Researcher: How does a nanobody grip a largely helical surface where oily side chains lie among polar and charged ones? The target is a phage tail assembly protein from Eubacteriales.

Target sequence: MQKIKINGKEYNISFNFGVIKRVTKECNCTTPEMIAKLSEGDLDIISSVLYHGIKPNHPDFEQKEVDALSLVELFASFNTIGQLMNNSMPKADTSKKTPKKKK

Starting nanobody: QVQLVESGGGLVQAGGSLRLSCAASGFTFGISAMNWFRRAPGKEREFVAAIFVKSGLTFYTDSVQGRFTISRDHAKNTVSLQMNSLRPEDTAVYYCAAWVRRGFRFYEYWGQGTRVTVSA

Co-folded model of the target and the binder:
Amino acid sequence: MQKIKINGKEYNISFNFGVIKRVTKECNCTTPEMIAKLSEGDLDIISSVLYHGIKPNHPDFEQKEVDALSLVELFASFNTIGQLMNNSMPKADTSKKTPKKKK
Amino acid sequence: QVQLVESGGGLVQAGGSLRLSCAASGFTFGISAMNWFRRAPGKEREFVAAIFVKSGLTFYTDSVQGRFTISRDHAKNTVSLQMNSLRPEDTAVYYCAAWVRRGFRFYEYWGQGTRVTVSA
Repeated sequence: MQKIKINGKEYNISFNFGVIKRVTKECNCTTPEMIAKLSEGDLDIISSVLYHGIKPNHPDFEQKEVDALSLVELFASFNTIGQLMNNSMPKADTSKKTPKKKK
Repeated sequence: QVQLVESGGGLVQAGGSLRLSCAASGFTFGISAMNWFRRAPGKEREFVAAIFVKSGLTFYTDSVQGRFTISRDHAKNTVSLQMNSLRPEDTAVYYCAAWVRRGFRFYEYWGQGTRVTVSA
């Protein structure tokens, strides 16, 4: 679970199996297709991940709050979504840009 | 070795133009987006422009919309920022960034920056 700022307000956002299931159902796509679309800047996928990632933690959160974001704000959310996905996956090699790497 | 190297910065008068370039090298897996950010003196780094590689989608911060154009050239892994109608408030160090997907993980790489100064 991580924090994200939407329209100046802070929310808790999660990325778990339930989020993946709801997003893939909306896009009528597989999980690998969802990830590919996300990496290509697909606004529907970014929007869907934001909504379904926040809604379970904030029952009063509505789609209109995501729809009110500017395109640049949706794009800025991409970095947070990427971190959230990285943290939700089984650990392997953590070779993101870090000066200390075991070898 | 993964590297991003910016070029094209300099001093220009207000109303003028500059073209920034960013060369990406050493990437063995696909870049999903290439971006420009900037940091003005005393301010936080802010987003300027982005281009997603496969879709071609572009995004701009409001203050540069219509004046700046992000593009990739035919050589691939090179991104440019054409900056027209420059204003003193565009003065900043401009950074190139690349977002890379490897399976389900996303990685972020940064260049060292190129200085742009716009005089009144």

Modeller: It must cover the oily groups while satisfying any polar groups it buries. All structures here are modelled, so every binding effect is a prediction. Numbering is sequential along each chain, and substitutions are always in the binder.

Researcher: Binder Phe52 touches target Ser39, Glu40, Gly41, Phe75 and Phe78. Binder Trp99 shares those two rings, while Arg105 hydrogen-bonds to the target backbone at Asn86 and Pro90. Do Phe52 to Pro, Trp99 to Tyr and Arg105 to Tyr together make it stickier?

Modeller: No, likely less sticky, and no reliable pose emerges. Lost aromatic packing may contribute, but the three effects cannot be separated.

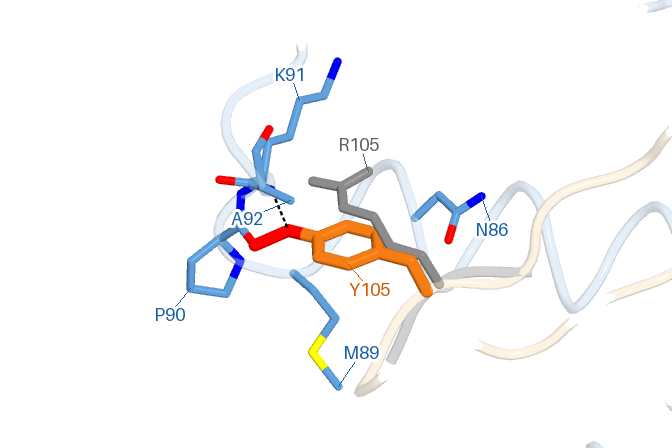
Arg105 to Tyr near target Asn86, Met89 and Pro90, with the old side chain gray, the new orange and the target blue. Dashes in these pictures mark polar contacts in a single prediction; the text follows the consensus of the predictions, so the two can differ.

Researcher: Binder Arg101 touches target Ile35 and hydrogen-bonds to Ser39. Is Arg101 to Glu an improvement or a regression?

Modeller: Neither; predicted binding is on par, and the mutant is not kept. Glutamate still touches both residues, suggesting that neither the positive charge nor that bond is essential.

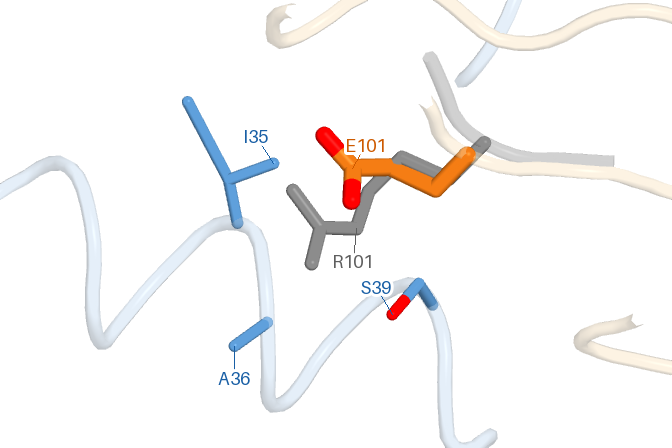
Arg101 to Glu beside target Ile35 and Ser39.

Researcher: Binder Ser55 hydrogen-bonds to the backbone of target Glu40. True or false: Ser55 to Pro weakens binding.

Modeller: False; predicted binding barely shifts, and serine stays. Proline rests against Glu40 instead, so the bond appears dispensable here.

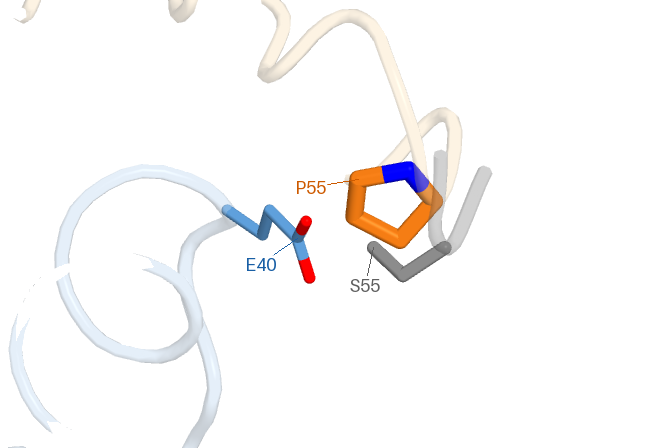
Ser55 to Pro beside target Glu40.

Researcher: Consider Ser32 to Asp, Gly103 to Arg and Phe106 to His. The serine touches target Ser39, the glycine grazes Ile35, and the phenylalanine lies against Leu38, Ser39, Phe78, Gly82 and Met85. Does this raise, lower or preserve binding?

Modeller: It lowers predicted binding, leaving the pose uncertain. Histidine may be too polar for that oily patch, though either companion could be responsible.

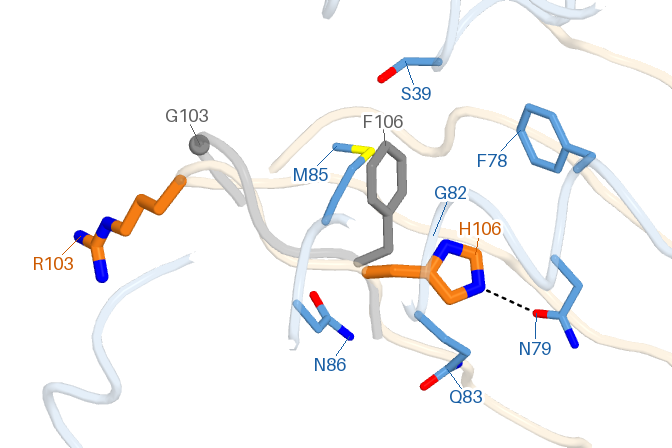
Phe106 to His and Gly103 to Arg, with target Ser39, Phe78 and Met85.

Researcher: Are Phe52 to Tyr, Leu57 to Lys and Glu108 to Thr bad news? The ring spans target Ser39 to Gly41, Phe75 and Phe78, while the leucine only brushes Glu40 and Gly41, and the glutamate Asn79.

Modeller: No, the prediction is neutral, and none is kept. Tyrosine retains target Glu40, Gly41 and Phe75, lysine finds no lasting partner, and threonine brushes Asn79. The pose shifts and sheds hydrogen bonds to target Ser39 and Glu40, apparently tolerating some rearrangement.

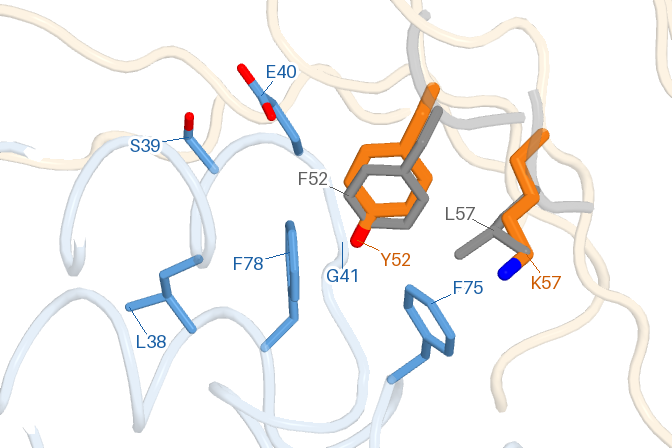
Phe52 to Tyr and Leu57 to Lys, with target Glu40, Gly41 and Phe75.

Researcher: Is Phe106 to Leu likely stickier, replacing just the ring against target Leu38, Phe78 and Met85?

Modeller: No, likely less sticky, with no dependable pose. Oiliness alone seems insufficient; the site may prefer a broad, flat ring.

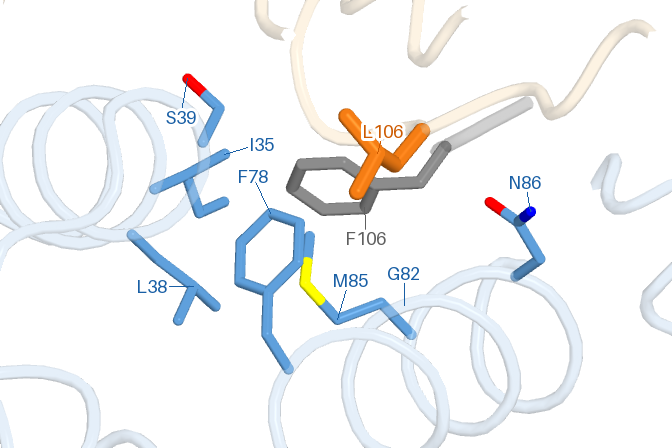
Phe106 to Leu among target Leu38, Phe78 and Met85.

Researcher: Binder Glu108 only grazes target Asn79. Is Glu108 to Gln an improvement or a regression?

Modeller: Neither, as predicted, so the starting sequence remains the working design. Glutamine makes the same glancing contact, suggesting that the charge contributes little here.

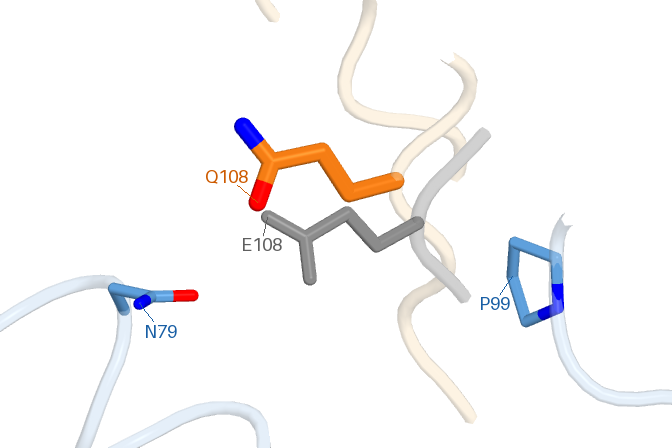
Glu108 to Gln with target Asn79 and Pro99.

Researcher: True or false: Phe29 to Tyr, Phe106 to Tyr and Tyr109 to Arg together weaken binding. Only Phe106 has steady contacts, on the target patch around Phe78 and through a backbone hydrogen bond to Asn86.

Modeller: False; predicted binding becomes far stronger, and this mutant becomes the working design. Binder Tyr106 touches target Gly82 and keeps the Asn86 bond, while binder Leu57 gains target Leu43. Neither Tyr29 nor Arg109 steadily touches the target. These contacts do not explain so large a gain or single out one substitution.

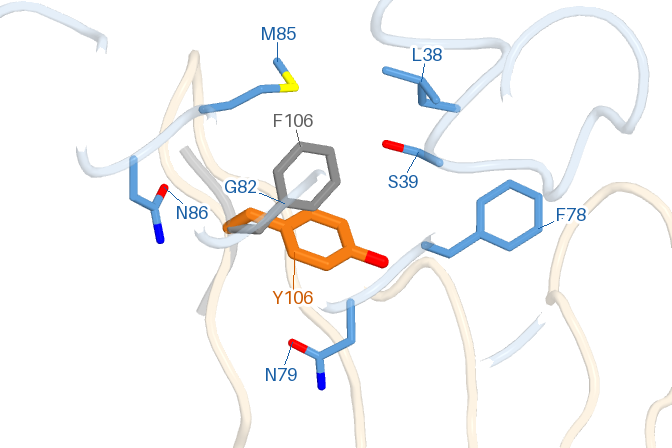
Phe106 to Tyr among target Phe78, Gly82 and Asn86.

Researcher: Consider Ser55 to Arg, Phe104 to Leu and Tyr106 to Leu. The serine bonds to target Glu40, the phenylalanine touches Met89, and the tyrosine meets Gly82 and Asn86. Does binding rise, fall or hold?

Modeller: It is predicted to fall sharply. In a shifted pose, Arg55 grazes target Glu40, Leu104 meets target Pro32, and Leu106 touches target Leu38, Ser39 and Met85. Hydrogen bonds to target Asn86 disappear, perhaps loosening the binder's CDR3 loop.

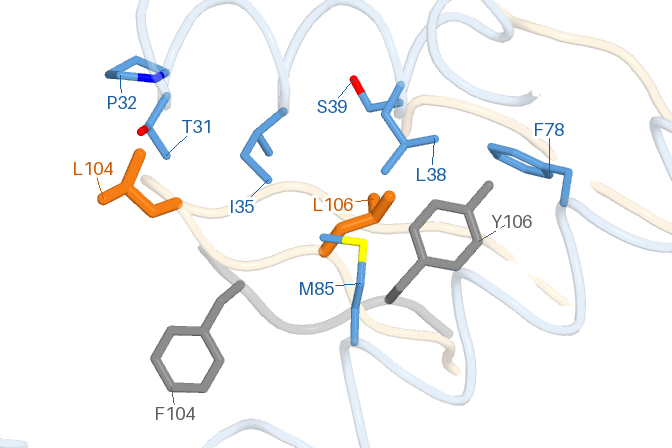
Tyr106 to Leu and Phe104 to Leu, with target Pro32, Leu38 and Met85.

Researcher: Is Ser55 to Leu bad news alone, given serine's bond to the target backbone at Glu40?

Modeller: Yes, predicted binding suffers badly, with no convincing pose. Since proline is tolerated earlier without that bond, leucine's bulk is the likelier problem.

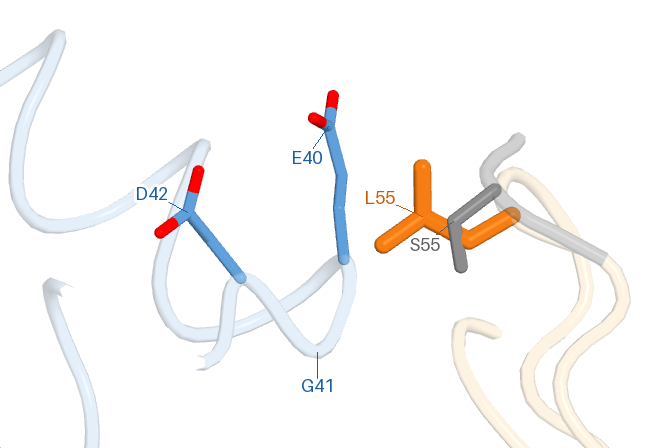
Ser55 to Leu beside target Glu40, Gly41 and Asp42.

Researcher: Binder Phe52 still reaches from target Ser39, Glu40 and Gly41 to Phe75 and Phe78. Is Phe52 to Leu likely stickier?

Modeller: No, likely far less sticky, and its placement is unresolved. Together with the tolerated tyrosine, this suggests that the position needs an aromatic ring.

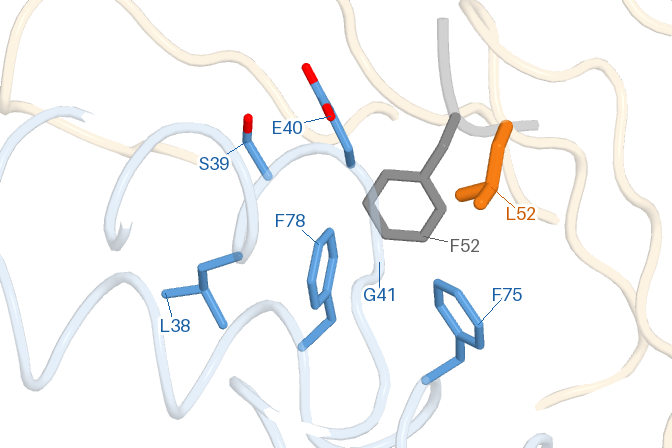
Phe52 to Leu among target Glu40, Phe75 and Phe78.

Researcher: Are Ala50 to Ile, Phe59 to Leu and Glu108 to Asp an improvement or a regression? The alanine touches target Phe75, the phenylalanine Leu71 and Phe75, and the glutamate skims Asn79.

Modeller: A large predicted regression, without a trustworthy pose. Packing around target Phe75 may be disturbed, but the aspartate could also account for it.

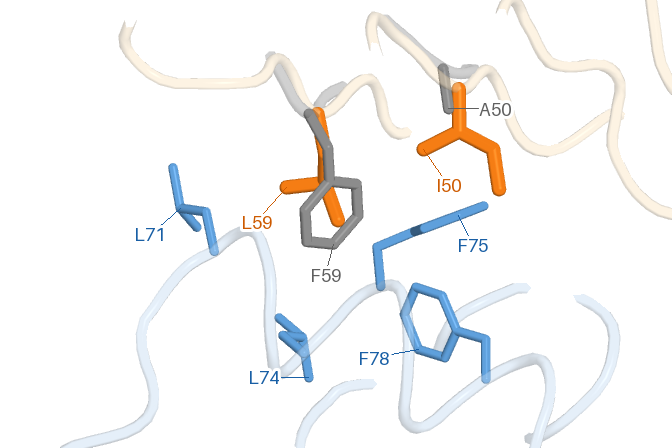
Phe59 to Leu and Ala50 to Ile, with target Leu71 and Phe75.

Researcher: Binder Arg109 has no steady target partner. True or false: reverting Arg109 to Tyr weakens binding.

Modeller: True; predicted binding becomes far weaker. Tyrosine merely brushes target Pro99. Arginine therefore appears important in the working design, for reasons the contacts do not reveal.

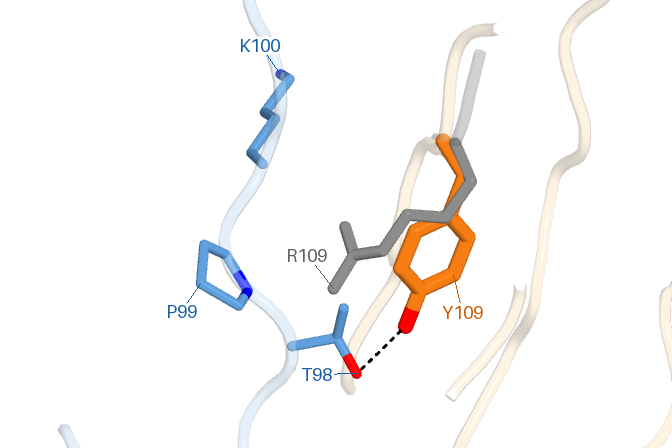
Arg109 to Tyr near target Thr98, Pro99 and Lys100.

Researcher: Consider Arg105 to Gln. The arginine bonds to the backbone of target Asn86 but lies against the similarly charged Lys91. Does this raise, lower or preserve binding?

Modeller: It lowers predicted binding. Glutamine touches both residues and bonds to the target backbone at Met89 and Pro90. Perhaps the original bond outweighs any relief from repulsion.

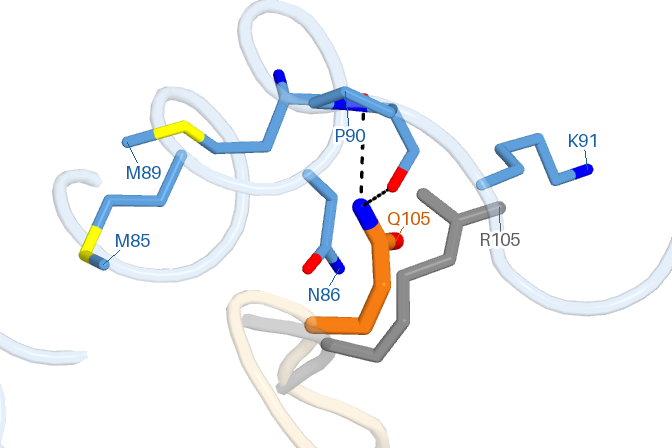
Arg105 to Gln with target Asn86, Met89, Pro90 and Lys91.

Researcher: Is Glu108 to Asp alone bad news, when the glutamate hardly reaches target Asn79?

Modeller: Yes, predicted binding suffers greatly. Aspartate still skims Asn79, so the contacts offer no explanation. Glutamine and threonine are tolerated in the starting design, so the penalty may be specific to aspartate or to this working design.

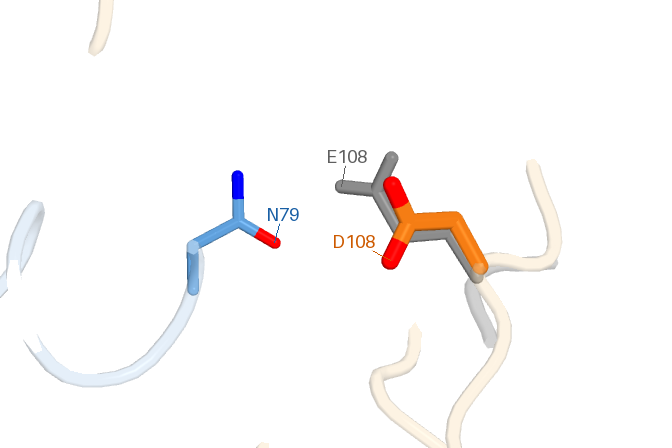
Glu108 to Asp beside target Asn79.

Researcher: Binder Ser32 rests against target Ser39. Is Ser32 to Asp alone likely stickier?

Modeller: No, likely far less sticky, with no reliable pose. Burying a charge there may be costly.

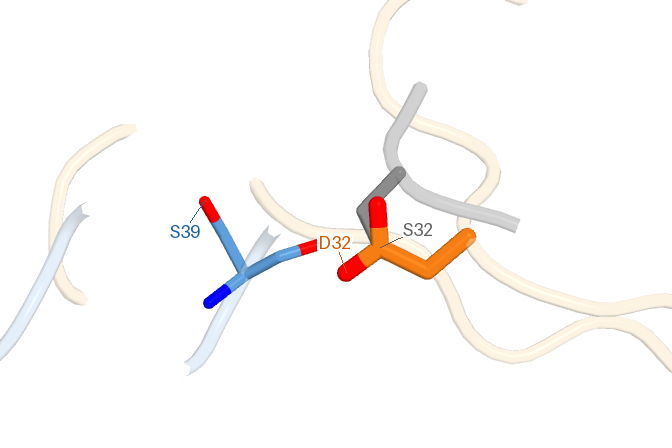
Ser32 to Asp beside target Ser39.

Researcher: Binder Arg101 now only hydrogen-bonds to target Ser39. Is Arg101 to Leu an improvement or a regression?

Modeller: A predicted improvement, and it joins the working design. Leucine nestles against target Leu38, Ser39 and Phe78, probably covering that oily patch better. Binder Ser32 gains a bond to the backbone of target Ser39, while binder Ser55 loses its bond to Glu40.

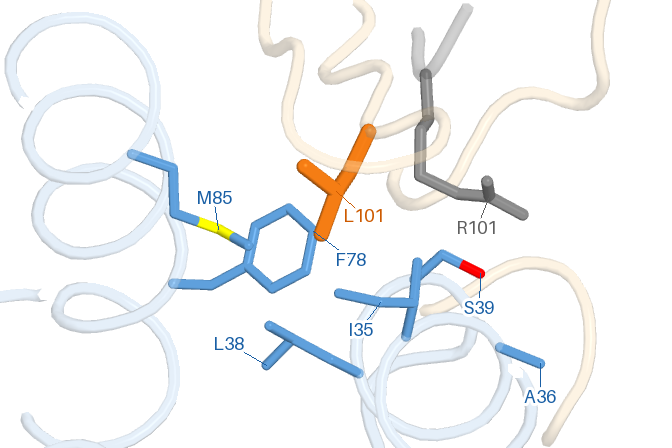
Arg101 to Leu among target Leu38, Ser39 and Phe78.

Researcher: Which design is best overall?

Modeller: The one carrying Phe29 to Tyr, Arg101 to Leu, Phe106 to Tyr and Tyr109 to Arg. It has a confidently modelled interface and is predicted to bind far better than the start.

Final sequence: QVQLVESGGGLVQAGGSLRLSCAASGFTYGISAMNWFRRAPGKEREFVAAIFVKSGLTFYTDSVQGRFTISRDHAKNTVSLQMNSLRPEDTAVYYCAAWVLRGFRYYERWGQGTRVTVSA

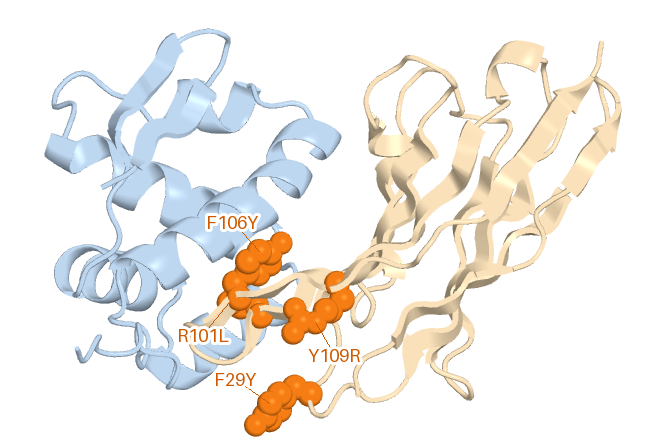
The final complex, with the target pale blue, the binder pale orange and the substituted side chains as orange spheres.

Researcher: What does this target want from a binder?

Modeller: The predictions favor aromatic cover over target Phe75 and its neighbors, supplied by binder Phe47, Phe52, Phe59 and Trp99. In CDR3, they favor Leu101 against target Leu38 and Phe78, and Phe104 against target Ile35, Met85 and Met89. Binder Tyr106 hydrogen-bonds to target Asn79 in the final model and, through its backbone, to Asn86.

They also favor compact binder residues at 32 and 55, and arginine at 105 and 109. They disfavor leucine at 52, 55 or 106 and aspartate at 32 or 108. Positions 108 and 109 deserve care even though they make little or no contact with the target.